# Fitting a minibinder to the cysteine loops of NapF

A cysteine in a loop, with a leucine on one side and a glycine and a glutamate on the other, marks this site on NapF, a ferredoxin-type protein from Pseudorhizobium. The sequence used here may cover just one domain, and the binder is a helical design of 91 residues. Every structure and outcome below comes from computation, with nothing tested at the bench.

Target: MPMGILSRRDFLRARTQSAPRVLPPGFVGPRPDACSNCRLCIDHCPTSILIADEQGGPAVDFSRGECTLCGECRAACPHSEDLFDAAFAFPHHAQIEAGCLTHRGVDCQACRDHCPTTAIRFRPRIGGPFQPEIDVDACNGCGACIAVCPVGAVSVTARQELVDA

Starting binder: GSEEAELLLRFLRRPSKEGNIQGVMNLFHRFVRDVKKGKIKDSEDYEEFMRLFKEYIKKHPEEVKEYLEKYGRYESDIKRILLKLLEEVLQ

A model of the two together, with the target as the first chain:
């Protein structure tokens, strides 16, 4: 069965299914009984970072830009009371990956310079440029640091719950 | 102006910006970044953004002060500009 069933499309689909989906702030998910896939949230995003997801509803693509936390997606949604929680906040924070230029000895502070909550500190170290550290409690998850990173070394990761791991 | 400037100005013109200090400040950070990178080339777009932003600060000075207290932990060009704008508006 491997030749007839495992197509190139099936292989690519499996890889895309492993990628984390980022939702608009406060969006609880595209429940089929509430989300009509009307695209109003996508069309009203002023930074055009919302895209249609294959599983229905919107997703955030921070490679297109940052979220301004403006609330236009929630305001445009005809079912916002069912699909957005009251907090209108992201359940994630920024994370610096190993590909960061400062980990390779190159000076860079782009992510700090564009962080609107000053959540990114640069820590001194011996023999190299200062390295970024994220204050997760100050980060609002807007993704501004992602779009400005010259090497794509910034991602988002879910906030850890108060389960002592 | 440009598409970049129009997106920024469109948000500041909407009533939904009221009560959304985080959205306004995220937008201001983006504006400052775009100016520094030469992406805001039309002086009319720069002046209109600054006029609308100053109007917002004038209407909401306490929200801007609270934002700076909560998120202004480090020195930055943004913090310096905001403090100067607050002084201008509150004089």
């Amino acid at each position: 069965m491997p030749m007839g069933i495992l197509s190139r499309r099936d292989f690519l689909r499996a890889r895309t299914q492993s990628a984390p989906r980022v939702l608009p702030p406060g969006f609880v998910g595209p429940r089929p009984d509430a989300c009509s896939n009307c695209r109003l949230c996508i069309d009203h995003c002023p930074t055009s970072i919302l895209i249609a997801d294959e599983q229905g509803g919107p997703a955030v693509d921070f490679s297109r830009g940052e979220c301004t936390l403006c609330g236009e997606c929630r305001a445009a949604c005809p079912h916002s009371e069912d699909l957005f929680d009251a907090a209108f906040a992201f359940p994630h924070h920024a994370q610096i990956e190993a590909g960061c230029l400062t980990h390779r000895g190159v000076d860079c502070q782009a992510c700090r310079d564009h962080c609107p909550t000053t959540a990114i500190r640069f820590r001194p170290r011996i023999g190299g440029p200062f390295q970024p550290e994220i204050d997760v409690d100050a980060c609002n998850g807007c993704g501004a640091c992602i779009a400005v990173c010259p090497v794509g070394a910034v991602s988002v990761t879910a906030r850890q719950e108060l389960v002592d791991a | 102006g440009s598409e970049e400037a129009e997106l920024l100005l469109r948000f500041l013109r909407r009533p939904s910006k009221e009560g959304n200090i985080q959205g306004v400040m995220n937008l201001f950070h983006r504006f400052v970044r775009d100016v520094k990178k030469g992406k805001i080339k039309d002086s009319e777009d720069y002046e209109e953004f600054m006029r609308l932003f100053k109007e917002y600060i004038k209407k909401h000075p306490e929200e801007v002060k609270e934002y700076l207290e909560k998120y202004g932990r480090y020195e930055s060009d943004i913090k310096r500009i905001l403090l100067k704008l607050l002084e201008e508006v509150l004089q």

That cysteine is the target's C70. The binder's first helix lies against target residues P46, C70 and E72, its second runs past E66, T68 and P116, and its fourth, with the following loop, reaches T118 and R121. Each variant changes the binder and is compared with the working design, the best so far.

## Around the target's C70 loop

What happens with E18R and N20L? E18, in the first helix, has no stable target contact, while N20, in the next loop, hydrogen-bonds to the backbone of the target's L69 and C70. The variant ranks lower and has no reliable pose. Leucine cannot make those side-chain bonds, but neither substitution can be blamed individually.

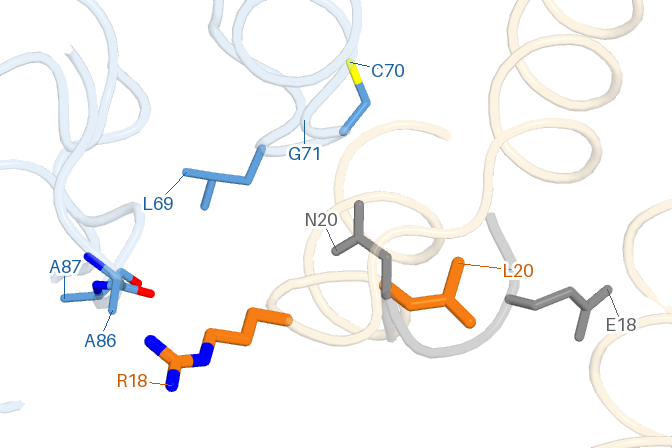
E18R and N20L, laid onto the earlier pose near target L69, C70 and G71, with old side chains gray, new ones orange and target residues blue. In every panel, a dashed line is a polar contact in that particular model; only those that persist from model to model count as bonds in the text.

Does E18R fare differently alongside Q22E? Q22, in the second helix, only brushes the target's T68, L69, T117 and N140. This pair is predicted to be harmful too. The binder's placement is uncertain, so contacts offer no explanation.

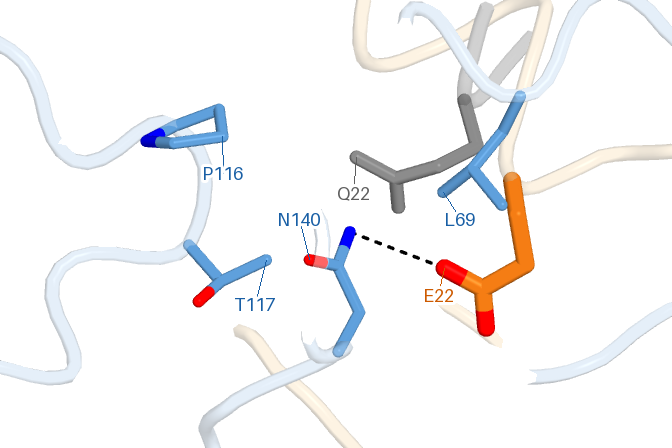
Q22E beside target L69, P116, T117 and N140.

## The first helix and the target's P46 and E72

What about L7K, F11V, Y56F and L86E together? In the first helix, L7 rests on the target's P46 and F11 on its C70, while Y56 and L86, in the third and fifth helices, have no lasting target contacts. The variant ranks far higher, and all four substitutions enter the working design.

K7 keeps the P46 contact and hydrogen-bonds to the target's S48, V11 fits against P46 and E72, and the binder's L27 now meets the target's T68. F56 and E86 still have no steady partners. The smaller valine may let the helix settle better, though the credit is shared.

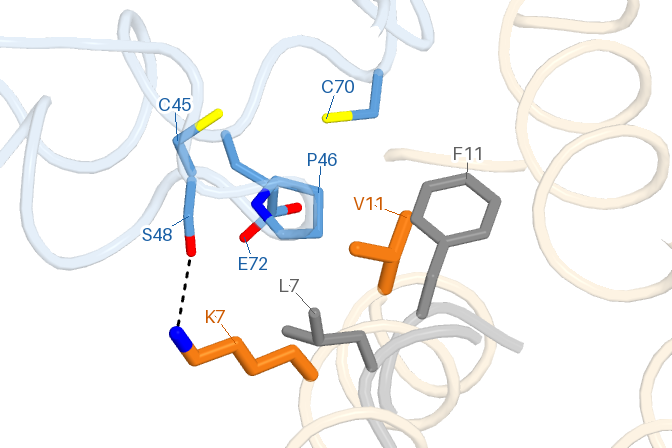
F11V and L7K near target P46, S48, C70 and E72.

How does E18R do on this background, paired with P15A? Neither P15 nor E18 holds a contact with the target. The combination is predicted to be helpful and is carried forward. R18 forms a salt bridge with the target's E72 and a hydrogen bond to the C70 backbone, which A15 grazes. Arginine suits an acid next to a backbone carbonyl, but its earlier results suggest that it needs the right surroundings, perhaps including a helix without proline.

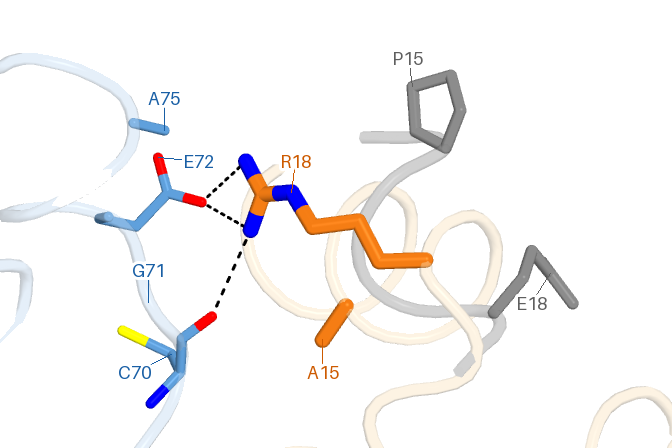
E18R and P15A near target C70, G71 and E72.

What do K7M and G72P bring? K7 lies against the target's P46, and the binder's G72, in the loop after the fourth helix, lightly touches the target's T118. The result ranks lower. M7 still covers P46, while P72 loses the light contact. Proline may constrain the loop awkwardly, although the lost lysine could also matter.

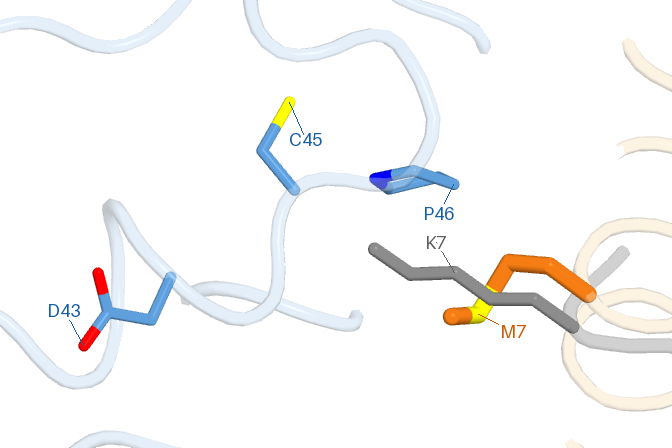
K7M beside target D43, C45 and P46.

And if K7M comes with V11G, Q22E and L52I? K7 contacts the target's P46, V11 its P46, C70 and E72, and Q22 its L69; L52, in the third helix, has no steady partner. The set is predicted to be harmless, ranking about level, and is not adopted.

M7 stays on P46, but G11 hardly reaches the target. E22 keeps L69 and hydrogen-bonds to the target's N140, while the binder's N26 loses its bond to N140 and shifts a backbone bond from the target's C67 to T68. Gains and losses may cancel.

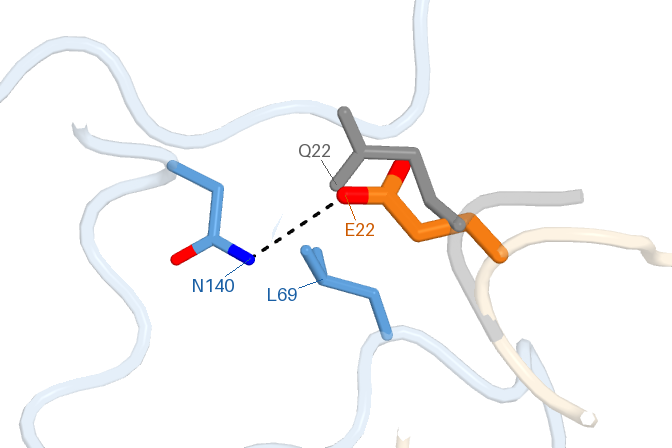
Q22E with target L69 and N140.

## From the target's L69 across to R121

How does N20L behave now, together with L9I? N20 still bonds to the backbone of the target's L69 and C70, and L9, in the first helix, makes no regular target contact. This variant ranks higher and becomes the working design.

I9 gains no partner, and L20 only skims the target's L69, C70, G71, R74 and F88. Elsewhere, the binder's G23 forms a backbone-to-backbone hydrogen bond with L69, K7 bonds to the P46 backbone, and H29 meets the target's H114. The benefit may come from reseating the helices, which could explain why N20L fared differently on the starting background.

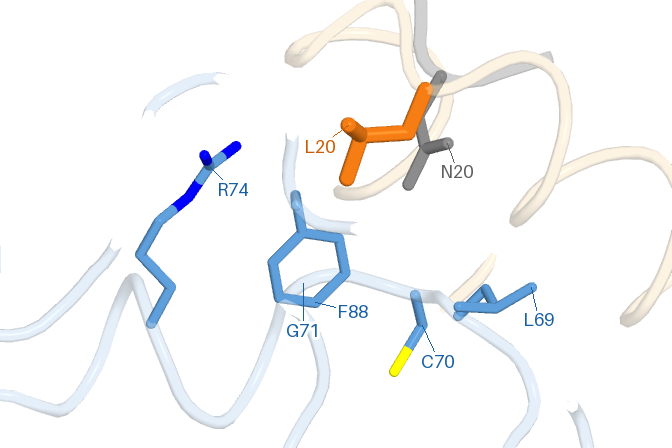
N20L among target L69, C70, G71, R74 and F88.

Can the interface take L20Q, R33H, Y71D and Y74R at once? L20 touches the C70 loop lightly, and R33, in the second helix, pairs with the target's E66 and leans on its H114. The binder's Y71 covers target T117 and A138, and its Y74 covers T118 and hydrogen-bonds to R121. The set is predicted to be very harmful, leaving no dependable pose. Losing two aromatic rings and a salt bridge, while putting an arginine near R121, offers several plausible causes.

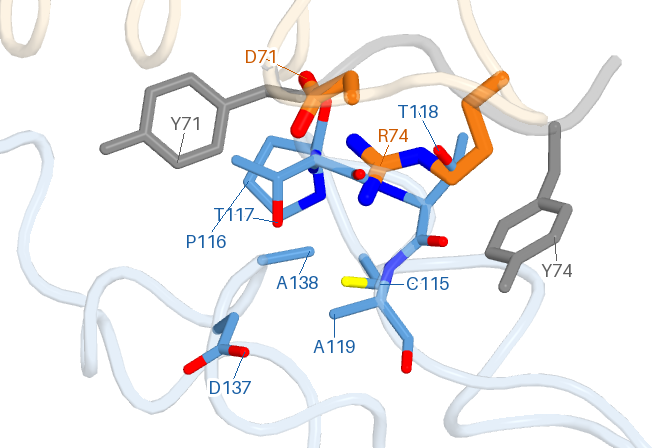
Y74R and Y71D, laid onto the earlier pose near target T117, T118 and A138.

Is there room for V11L and Q22Y? V11 nestles against the target's P46, C70 and E72, while Q22 lies on its L69 and bonds to N140. The variant ranks far lower and cannot be placed with confidence. Both replacements are larger, so crowding is a reasonable guess.

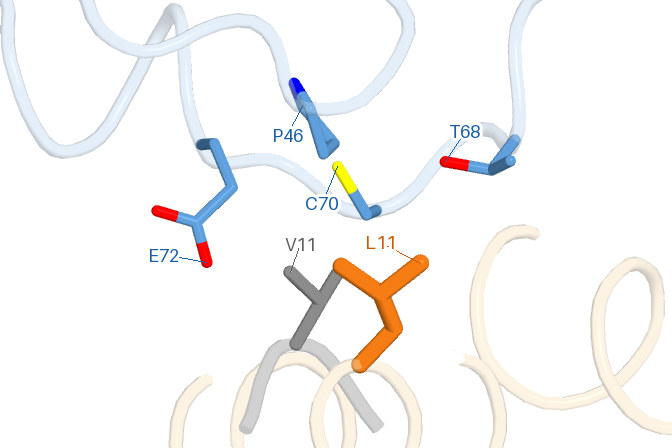
V11L near target P46, T68, C70 and E72.

## The target's acidic E72 and E66

What follows from K7M, R18E, D45Y and M50I? K7 touches the target's P46 and bonds to its backbone, and R18 engages E72 and the C70 backbone. D45 and M50, in the third helix, have no stable target contacts. Together these are predicted to be strongly harmful.

M7 keeps only the packing. E18 finds a salt bridge with the target's R74 but gives up both arginine contacts, and the binder's G23 loses its bond to L69. Since K7M has been tolerated in other company, the charge reversal near E72 is a likelier suspect.

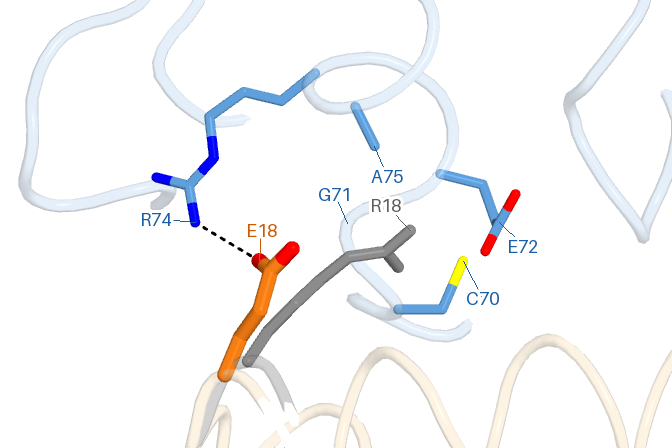
R18E near target C70, E72 and R74.

How about R14F with R33E? R14, in the first helix, forms a salt bridge with the target's E72, and R33 forms one with E66 while touching H114. The pair ranks much lower. The binder adopts a different pose, with F14 against the target's L40, A76, C77 and P78 and E33 without a partner. Removing salt bridges from both helices probably undermines the original arrangement.

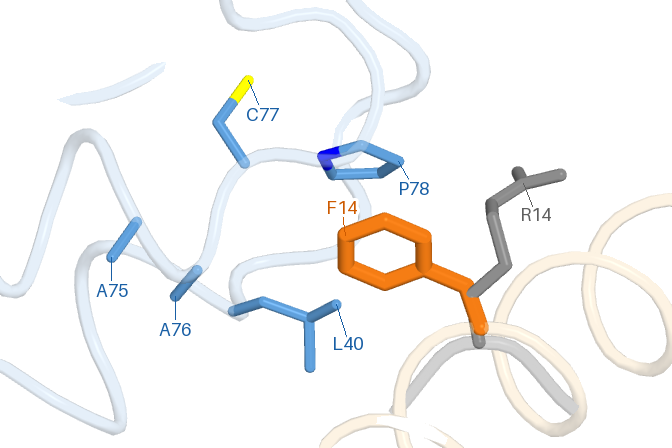
R14F near target L40, A76, C77 and P78, with the old binder laid onto the new pose.

## The target's P116 and the neighboring loops

What changes with H29F and S76H? H29, in the second helix, spans the target's H114, C115 and P116, and the loop residue S76 grazes its T118. The predicted effect is harmful. F29 retains only P116, H76 has no steady contact, and the binder loses its hydrogen bonds from K37 to H114 and from G23 to L69. The smaller, polar histidine may fit this edge better than phenylalanine.

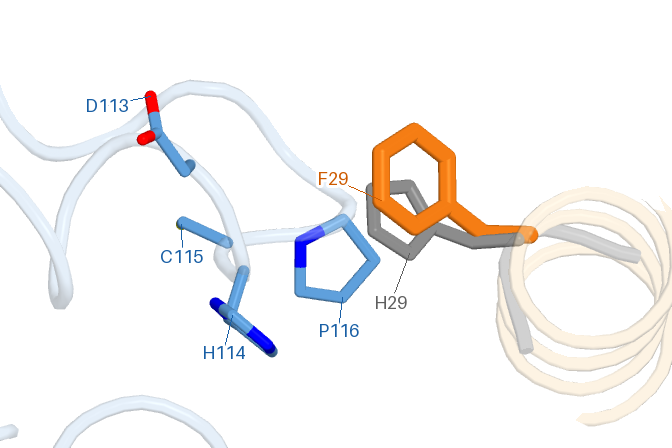
H29F beside target H114, C115 and P116.

Where do Q22F and N26D lead? Both Q22 and N26 hydrogen-bond to the target's N140; Q22 also touches L69, and N26 bonds to the C67 backbone while lying on T68 and P116. The ranking falls sharply, and no trustworthy pose emerges. Phenylalanine adds bulk and aspartate adds charge, and neither can donate the side-chain hydrogen bonds that an amide can.

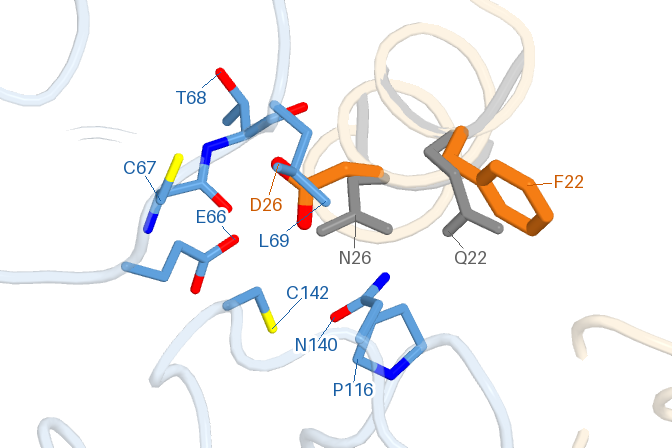
N26D and Q22F, laid onto the earlier pose near target C67, T68, L69, P116 and N140.

## The first and fourth helices, by the target's C70 and T118

How do K7R and A15Q compare? K7 holds the target's P46 through packing and a backbone bond, and A15 just reaches its C70. This variant is predicted to be very harmful, with its position unresolved. Arginine preserves the charge, so shape or size at either position may be responsible.

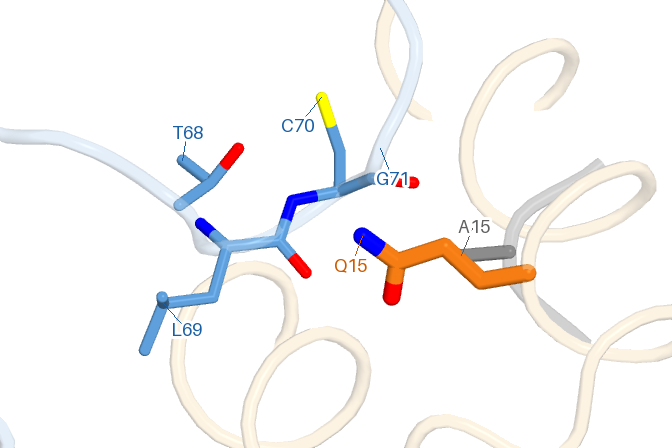
A15Q near target L69, C70 and G71.

What is the effect of Y67F and K70N, both in the fourth helix? Y67 brushes the target's P116 and T117, and K70 its D137. The pair looks harmless in the prediction, and the working design stays as it is. F67 has no lasting contact, while N70 bonds through its backbone to the target's T118. The binder's A15 and L20 settle onto C70, perhaps offsetting the lost bonds from Q22 to N140 and from G23 to L69.

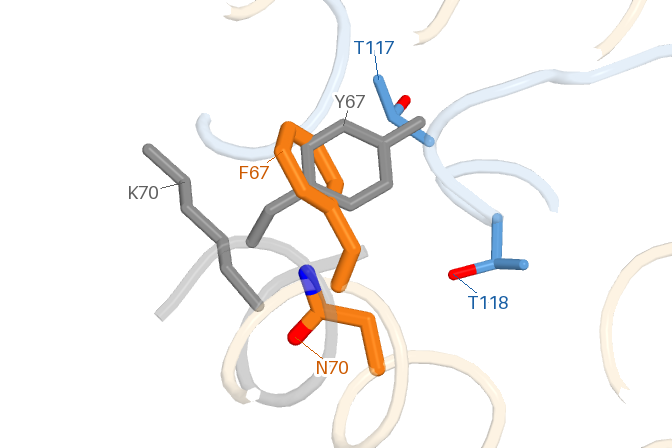
K70N and Y67F near target T117 and T118, with the old binder laid onto the new pose.

And Y67F with R18A? Y67 again starts with only glancing contacts, whereas R18 bonds to the target's E72 and C70 backbone. This combination ranks far lower. F67 grazes P116, A18 makes no steady contact, and the binder's K7 and G23 lose their hydrogen bonds to the target. Given that Y67F was tolerated with K70N, the missing arginine is the more probable cause.

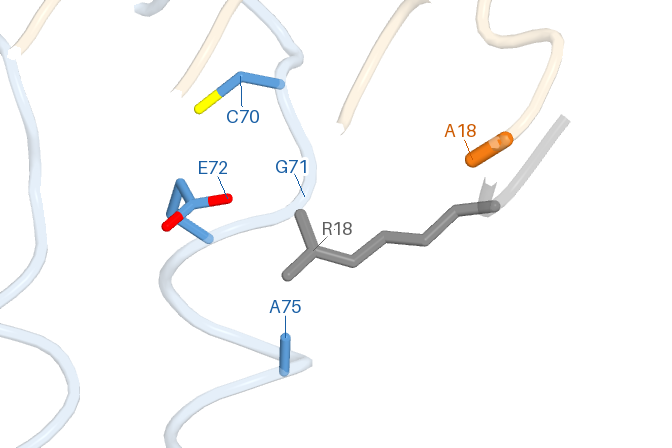
R18A near target C70, G71 and E72.

## What NapF wants from a binder

The best design carries L7K, L9I, F11V, P15A, E18R, N20L, Y56F and L86E. It ranks far above the start and has a confidently predicted interface.

Final binder: GSEEAEKLIRVLRRASKRGLIQGVMNLFHRFVRDVKKGKIKDSEDYEEFMRLFKEFIKKHPEEVKEYLEKYGRYESDIKRILLKLEEEVLQ

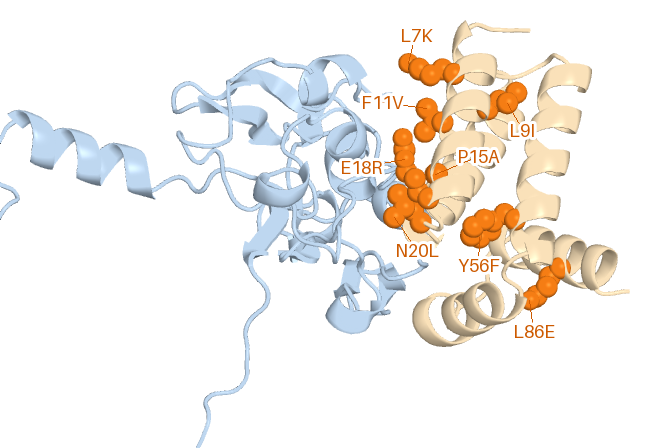
The final complex, with the target pale blue, the binder pale orange and side chains that differ from the start shown as orange spheres.

The predictions favor arginines facing the target's acids: binder R14 and R18 at E72, and R30 and R33 at E66. R18 has the most repeated support, since both variants that remove it rank far lower. Near the target's P46 and C70, the preferred combination is lysine at binder position 7, compact residues at 11 and 15, and leucine at 20.

Along the second helix, the models favor amides at 22 and 26 for the target's N140, the backbone of G23 close to its L69, and histidine at 29 against its H114 to P116. Binder tyrosines 71 and 74 cover the target's T117, T118, A138 and R121.

The computed rankings argue against aromatics at binder position 22, extra bulk at 11 or 15, acids in place of R18 or R33, and charged replacements for those two tyrosines. Every variant combines substitutions, so these preferences are inferences, and as E18R and N20L show, they can depend on the rest of the binder.